Side-chain preferences of a nanobody against a Pseudomonas DUF7693 protein

The surface covered by the nanobody on its target, a DUF7693 domain-containing protein from Pseudomonas, consisted mainly of β-strands, with small and nonpolar side chains in one area and arginines and histidines in another. The target's C-terminal region lay along one edge.

Target sequence: MTATAATVSAREAYQVLKDMALETRVISACAAADDTVSVETDGWRMVLLTQGTVLVGCQHCRSPDGRHGSLDSWQRYGTNPVALMSTWEHAQVERLLSVSQRQLHDTPV

Starting nanobody: QLQLVESGGGLVQAGGSMRLSCAASRNIEYYTVGWHRQAPGKQRELVAKITLNYETNADSVKGRFTISRDNTKNTVYLQMNSLKVEDTAVYYCAAEDWWTDKYYWGQGTQVTVSS

The two are predicted to dock like this:
């Protein structure tokens, strides 16, 4: 299996998602695909798994300092970051990702 | 290894329009893709970039140039309108891997704007 020098824990990735739900981290880019929503927030880069508009997991993330976490890694040592989210946090992130896809254009340089 | 091939450059009169294309050898969804240009005797400068669905333009081309992409064709475009002589440069397509920050460059295409 792939080993990385330093990894992002599920709790660390969850904290990013929680901060997004609380709007203390701002989404700077996002895009939806069939089964994923990709997001950039405060230099974090995350691919989130979706079923329709429902957030069901985090497939992969990269911290601003270049550390990585992935679903395969987290399943070995615990749980997916999205599984740590409350119902309210789920609803908030799902809403914010939907709104961000509709509203964000021309990001300032 | 990602390969980028630009096309669409050439000669155009001031006030005219031109569209550059950049074909990528693989899916570019998780790349920041952009256009840079280098005029003779000047440093290469960013013209426009697109990350996911978010585009950013340099002030010097704002309102005149539009970057876009078609993920089904692995292609990025630069639509250049209201061209000026000072837009004359070699234009390069570039891509940065979202996960590794590794950077890839095309070979460039010449754009010449005559008065």
């Amino acid at each position: 299996m792939t080993a990385t020098a330093a990894t992002v824990s599920a709790r660390e990735a969850y904290q990013v998602l929680k901060d997004m739900a609380l709007e203390t981290r701002v989404i700077s880019a996002c895009a939806a695909a069939d089964d994923t929503v990709s997001v950039e927030t405060d230099g974090w880069r995350m691919v989130l798994l979706t079923q329709g508009t429902v957030l069901v997991g985090c497939q992969h993330c990269r911290s601003p300092d270049g550390r990585h976490g992935s679903l395969d890694s987290w399943q070995r040592y615990g749980t997916n970051p999205v599984a740590l989210m409350s119902t309210w946090e789920h609803a908030q992130v799902e809403r914010l990702l939907s709104v961000s896809q509709r509203q964000l254009h021309d990001t300032p340089v | 290894q990602l390969q980028l091939v630009e096309s669409g450059g050439g000669l155009v009169q001031a006030g005219g329009s031109m569209r550059l294309s950049c074909a990528a050898s693989r899916n570019i969804e998780y790349y920041t893709v952009g256009w840079h240009r280098q005029a003779p005797g000047k440093q290469r400068e960013l013209v426009a970039k697109i990350t996911l669905n978010y585009e950013t333009n340099a002030d010097s081309v704002k309102g005149r140039f539009t970057i876009s992409r078609d993920n089904t064709k692995n292609t990025v475009y630069l639509q250049m309108n209201s061209l000026k002589v000072e837009d004359t440069a070699v234009y390069y397509c570039a891509a940065e891997d979202w996960w590794t920050d590794k950077y890839y460059w095309g070979q460039g295409t010449q754009v010449t704007v005559s008065s």

All structures, and all judgments of whether a mutation strengthened, weakened or maintained binding, came from computation rather than measurement. Residues were numbered sequentially along each chain, without an antibody numbering scheme. Each variant was built on the best design up to that point, called the template.

The first variant had valine in place of Asn53 and tryptophan in place of Asn57, both in the binder's CDR2 loop. Asn53 had only grazed target Cys30 and Ala31, and Asn57 had no lasting contact. The variant scored below the template. It could not be placed reliably on the target, leaving the role of each mutation unclear.

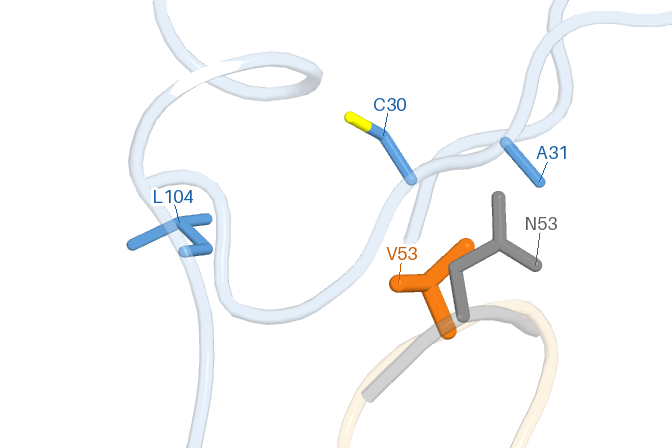
Valine (orange) in place of Asn53 (gray), overlaid on the template's pose, with target Cys30, Ala31 and Leu104 (blue). The close-ups each come from a single predicted structure, whose polar contacts are dashed; the text follows the consensus of the predictions, so the two can differ.

In CDR3, aspartate was tried in place of Trp98, which lay against target Ser38, Val39 and Arg45 and hydrogen-bonded through its backbone to Arg45. Predicted binding was weaker, and no dependable pose emerged. Even near an arginine, a small carboxylate probably could not replace the broad surface of an indole ring.

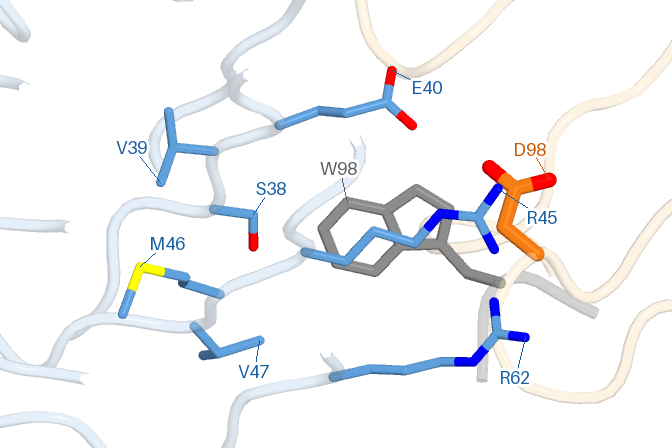
Aspartate in place of Trp98, overlaid on the template's pose, with target Ser38, Val39 and Arg45.

Tyrosine in place of Leu52 altered a CDR2 residue nestled among target Ala29, Cys30, Ala31 and Ser38. The mutation was computed to be unfavorable. Its binding geometry was uncertain, but the aromatic ring may have been too large for an approach so close to the strands.

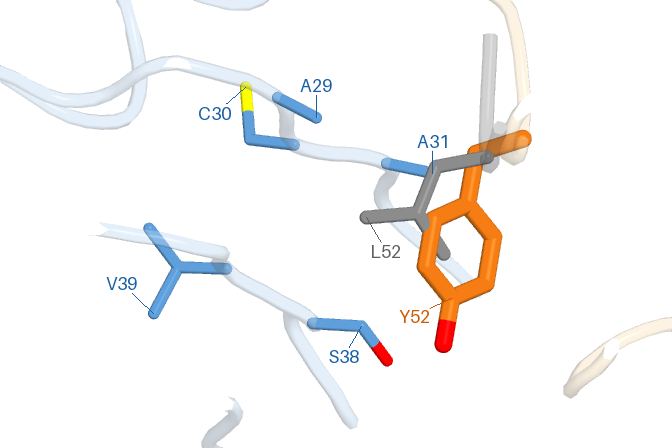
Tyrosine in place of Leu52, overlaid on the template's pose, with target Ala29, Cys30, Ala31 and Ser38.

The next variant had leucine in place of Glu55, a CDR2 residue that merely brushed target Thr107. It scored above the template and replaced it. Leu55 rested against target Gln103 and His105 and formed backbone-to-backbone hydrogen bonds with Leu104 and Asp106. Binder Leu52 also reached target Val39, and binder Asn53 gained hydrogen bonds to the backbone of target Cys30, although binder Tyr54 left target Ala29. Exchanging a negative charge near Asp106 for a nonpolar group plausibly let CDR2 pair with the target's C-terminal loop.

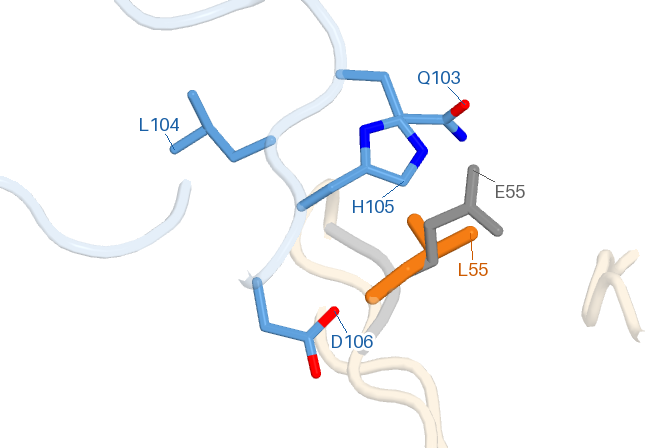
Leucine in place of Glu55, with target Gln103, Leu104, His105 and Asp106.

Isoleucine in place of Leu52 was then combined with glutamate in place of Asp101. Leu52 occupied the patch around target Ala29 and Val39, while Asp101, in CDR3, formed salt bridges with target Arg45 and Arg62. The pair was expected to reduce affinity greatly, and no trustworthy complex was obtained. Both mutations conserved chemical character, suggesting that shape or length mattered at one or both sites.

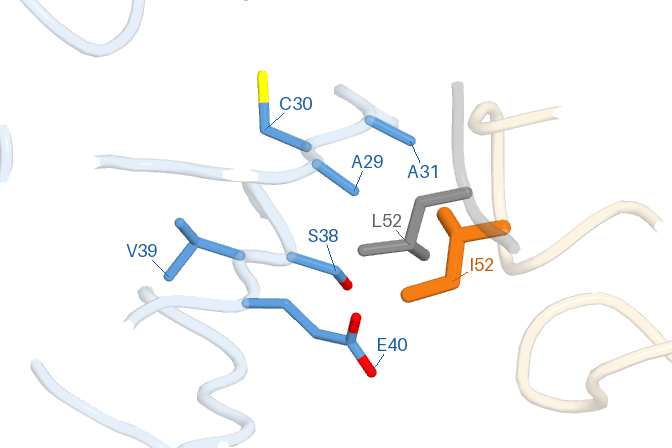
Isoleucine in place of Leu52, overlaid on the template's pose, with target Ala29, Cys30, Ser38 and Val39.

Tryptophan in place of Asp101 changed the binder's partner for those arginines on its own. Predicted binding was far weaker, with no well-defined pose. Although an indole can stack on arginine, it apparently could not stand in for a compact negative charge.

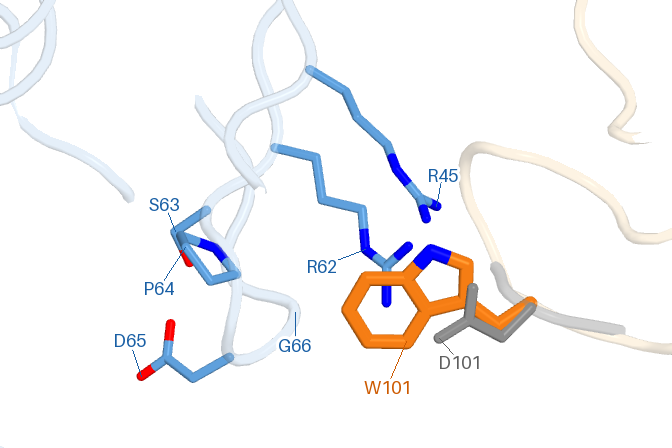
Tryptophan in place of Asp101, overlaid on the template's pose, with target Arg45 and Arg62.

Another variant carried tyrosine in place of the salt-bridging Asp101 and valine in place of Thr51, a CDR2 residue in marginal contact with target Ala29 and Glu40. It scored far below the template and could not be positioned with confidence. Loss of the charge was again a likely cause, though valine may have contributed.

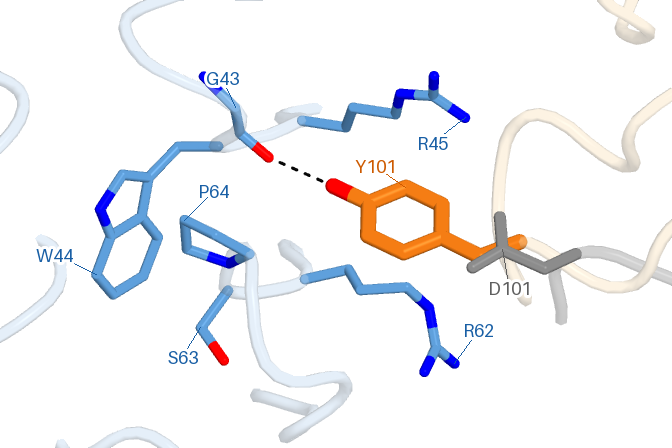
Tyrosine in place of Asp101, with target Trp44, Arg45 and Arg62.

Proline in place of Thr56 was tested with serine in place of Trp98. Thr56, in CDR2, touched target Asp106, while Trp98 covered target Ser38, Val39, Glu40 and Arg45, with hydrogen bonds to Glu40 and, through its backbone, to Arg45 and Arg62. The combination was computed to be strongly unfavorable. Without a reliable structure, the loss of the indole could not be separated from any constraint that proline placed on the backbone.

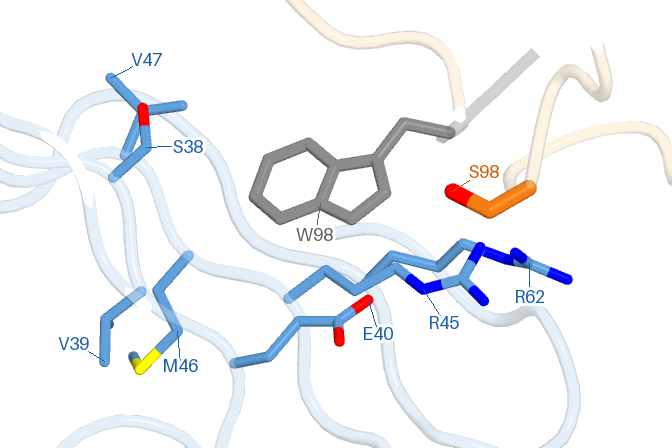
Serine in place of Trp98, overlaid on the template's pose, with target Ser38, Val39, Glu40 and Arg45.

Lysine was next put in place of Asn53. In this template the asparagine lay against target Cys30 and Leu104, paired with both through its main chain, and hydrogen-bonded through its side chain to the backbones of Cys30, Ser100 and Arg102. The mutation was expected to hurt severely, and the pose was unresolved. A short amide both donates and accepts hydrogen bonds, a role that the long, charged lysine probably could not fill.

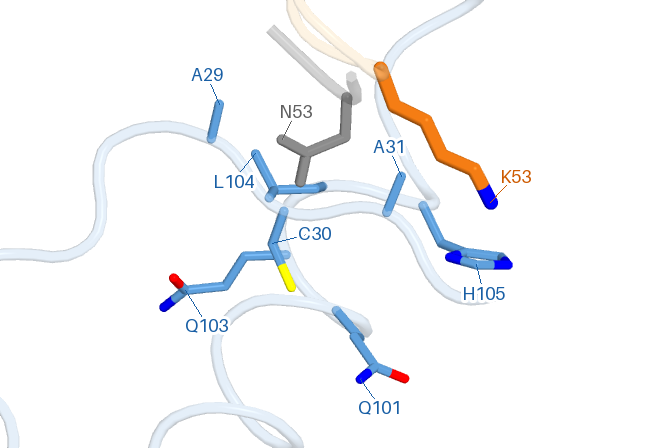
Lysine in place of Asn53, with target Cys30, Gln101 and Leu104.

Lysine in place of Tyr54 changed the neighboring CDR2 residue, whose ring lay along target Leu104, His105 and Asp106. Predicted binding was stronger, and the mutation was carried forward. Lys54 still touched Leu104 and Asp106 and added a salt bridge to the latter, while binder Thr56 lost its packing against that aspartate. The charge pairing seemed to outweigh the lost contacts.

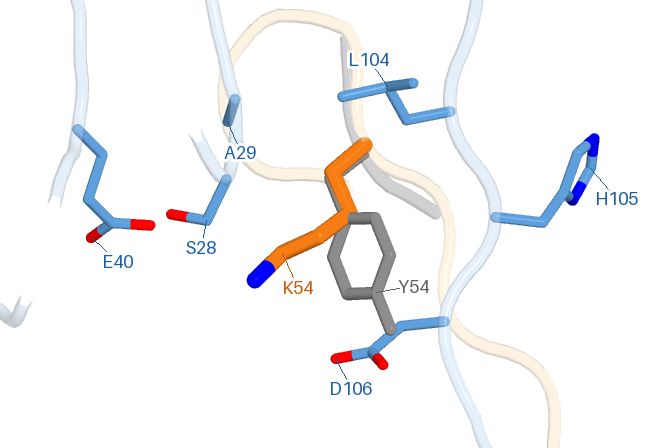
Lysine in place of Tyr54, with target Leu104, His105 and Asp106.

In CDR3, proline was introduced in place of Trp99, which spread across target Arg45, Val47, His60, Cys61, Arg62 and His68 and made backbone hydrogen bonds to Arg62 and His68. This variant scored far below the template and yielded no credible pose. Proline lacks both a large aromatic face and a backbone NH, so packing and hydrogen bonding may both have suffered.

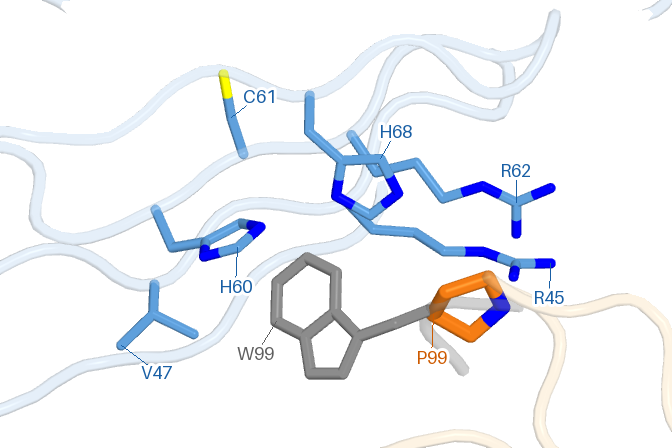
Proline in place of Trp99, overlaid on the template's pose, with target Arg45, His60, Arg62 and His68.

Glutamate in place of Asp101, the residue bridging target Arg45 and Arg62, was then examined alone. It was expected to reduce affinity. Glu101 kept the salt bridge to Arg45 but not to Arg62, and binder Trp99 lost its backbone hydrogen bond to target His68. The extra methylene presumably moved the carboxylate out of position, implying that charge alone was insufficient.

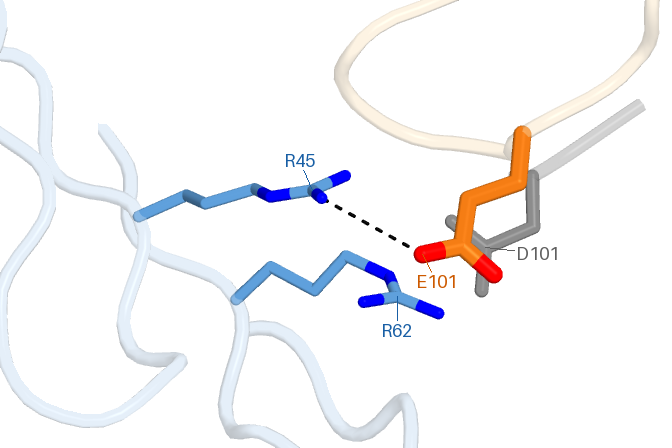
Glutamate in place of Asp101, with target Arg45 and Arg62.

A CDR1 variant had histidine in place of Glu29, which scarcely reached target Ala33, and leucine in place of Tyr30, which leaned on target Val47. The pair was computed to be strongly favorable and entered the template. His29 settled against target Ala31 and Ala33, whereas Leu30 only skimmed target Ser38 and Val47. Binder Trp98 gained a hydrogen bond to target Glu40 and contact with Met46, while binder Asn53 lost its main-chain pairing with target Cys30. A largely neutral ring may have suited the alanines better than a carboxylate, and leucine may have left Trp98 more room, but neither mutation was tested alone.

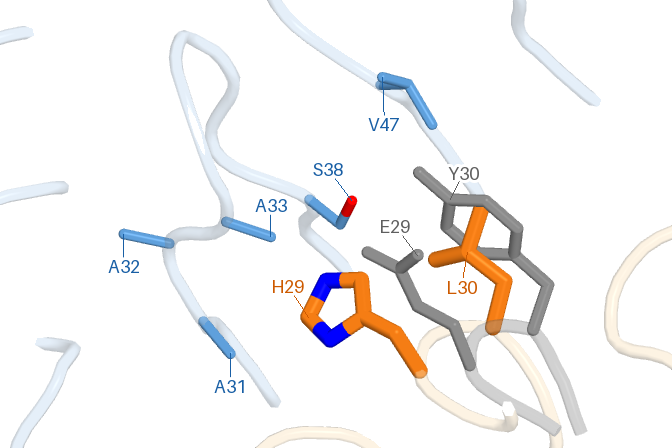
Histidine in place of Glu29 and leucine in place of Tyr30, with target Ala31, Ala33, Ser38 and Val47.

Tryptophan in place of Leu52 was paired with glutamine in place of Asn53. The leucine still sat on the target's small strand residues, and the asparagine side chain now bonded to the backbones of target Cys30, Ser100, Gln101 and Arg102. Predicted binding was much weaker, and the complex could not be modeled with confidence. Both replacements were larger, so either could have crowded this closely fitted region.

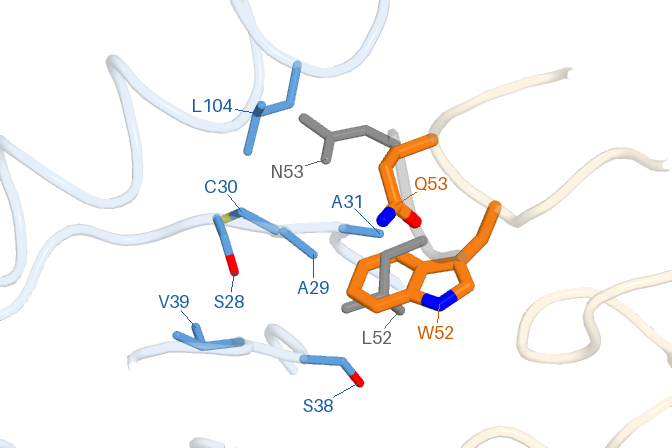
Tryptophan in place of Leu52 and glutamine in place of Asn53, with target Ala29, Cys30, Val39 and Leu104.

Phenylalanine in place of Lys54 came together with tyrosine in place of Trp99. Lys54 had touched target Leu104 and formed the salt bridge with Asp106, and Trp99 had covered the target surface around Val47 and Arg62. The variant scored far below the template. Phe54 lay along target Leu104, His105 and Asp106 with no salt bridge. Tyr99 kept most of the tryptophan's neighbors and hydrogen-bonded to target His68 and the Cys61 backbone, but no longer reached Val47. Binder Leu52 lost target Val39, and binder Trp98 lost target Met46 and its backbone bond to Arg62. The missing charge, the smaller ring or both could have been responsible.

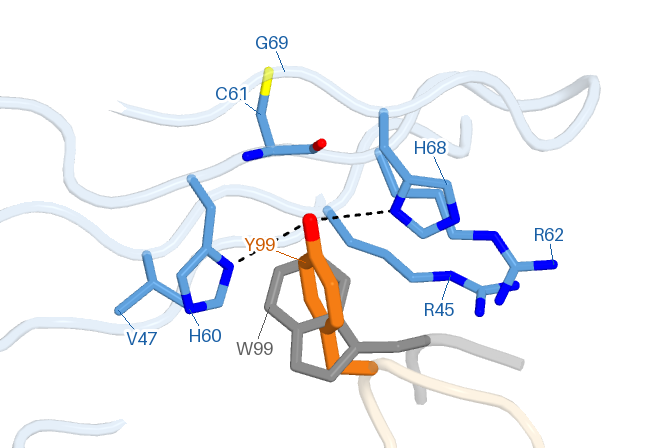
Tyrosine in place of Trp99, with target Val47, Cys61, Arg62 and His68.

Arginine was tried in place of Asn53, whose hydrogen bonds linked the target's Cys30 strand to its C-terminal region. The mutation was expected to reduce affinity sharply. No reliable pose was found, but as with lysine, a long cation probably fitted poorly where a short amide had engaged the target backbone.

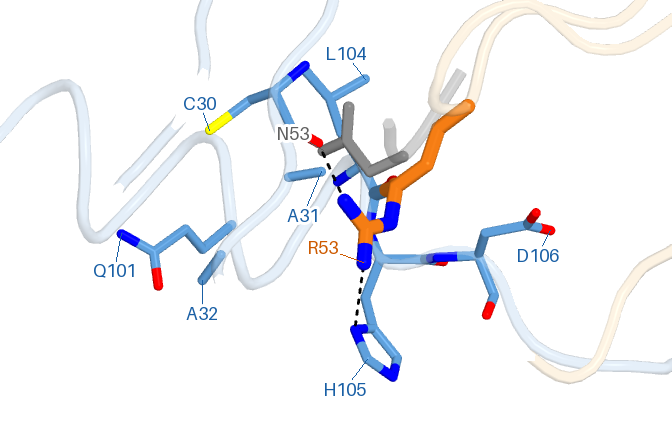
Arginine in place of Asn53, with target Cys30, Gln101 and Leu104.

The best design overall carried histidine in place of Glu29, leucine in place of Tyr30, lysine in place of Tyr54 and leucine in place of Glu55. It scored far above the starting nanobody, and its interface was predicted with confidence.

Final nanobody: QLQLVESGGGLVQAGGSMRLSCAASRNIHLYTVGWHRQAPGKQRELVAKITLNKLTNADSVKGRFTISRDNTKNTVYLQMNSLKVEDTAVYYCAAEDWWTDKYYWGQGTQVTVSS

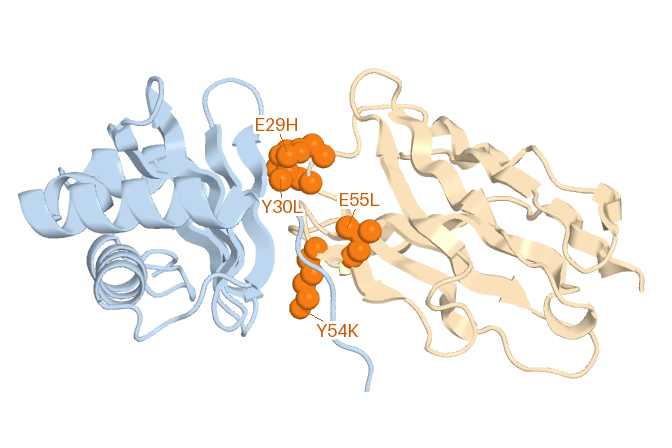
The final complex, with the target pale blue, the binder pale orange and the side chains that differ from the start as orange spheres.

In the binder's CDR3, the predictions favored the large indoles of Trp98 and Trp99 against the strands and the short carboxylate of Asp101 at target Arg45 and Arg62. In CDR2 they favored a medium-sized nonpolar Leu52, the amide of Asn53 against the target backbone, a positive Lys54 facing target Asp106 and an uncharged Leu55 along the C-terminal loop. In CDR1 they favored His29 and Leu30 as a pair. They argued against bulkier residues at binder positions 52 and 53, smaller ones at 98 and 99, and any of the replacements tried at 101, even glutamate.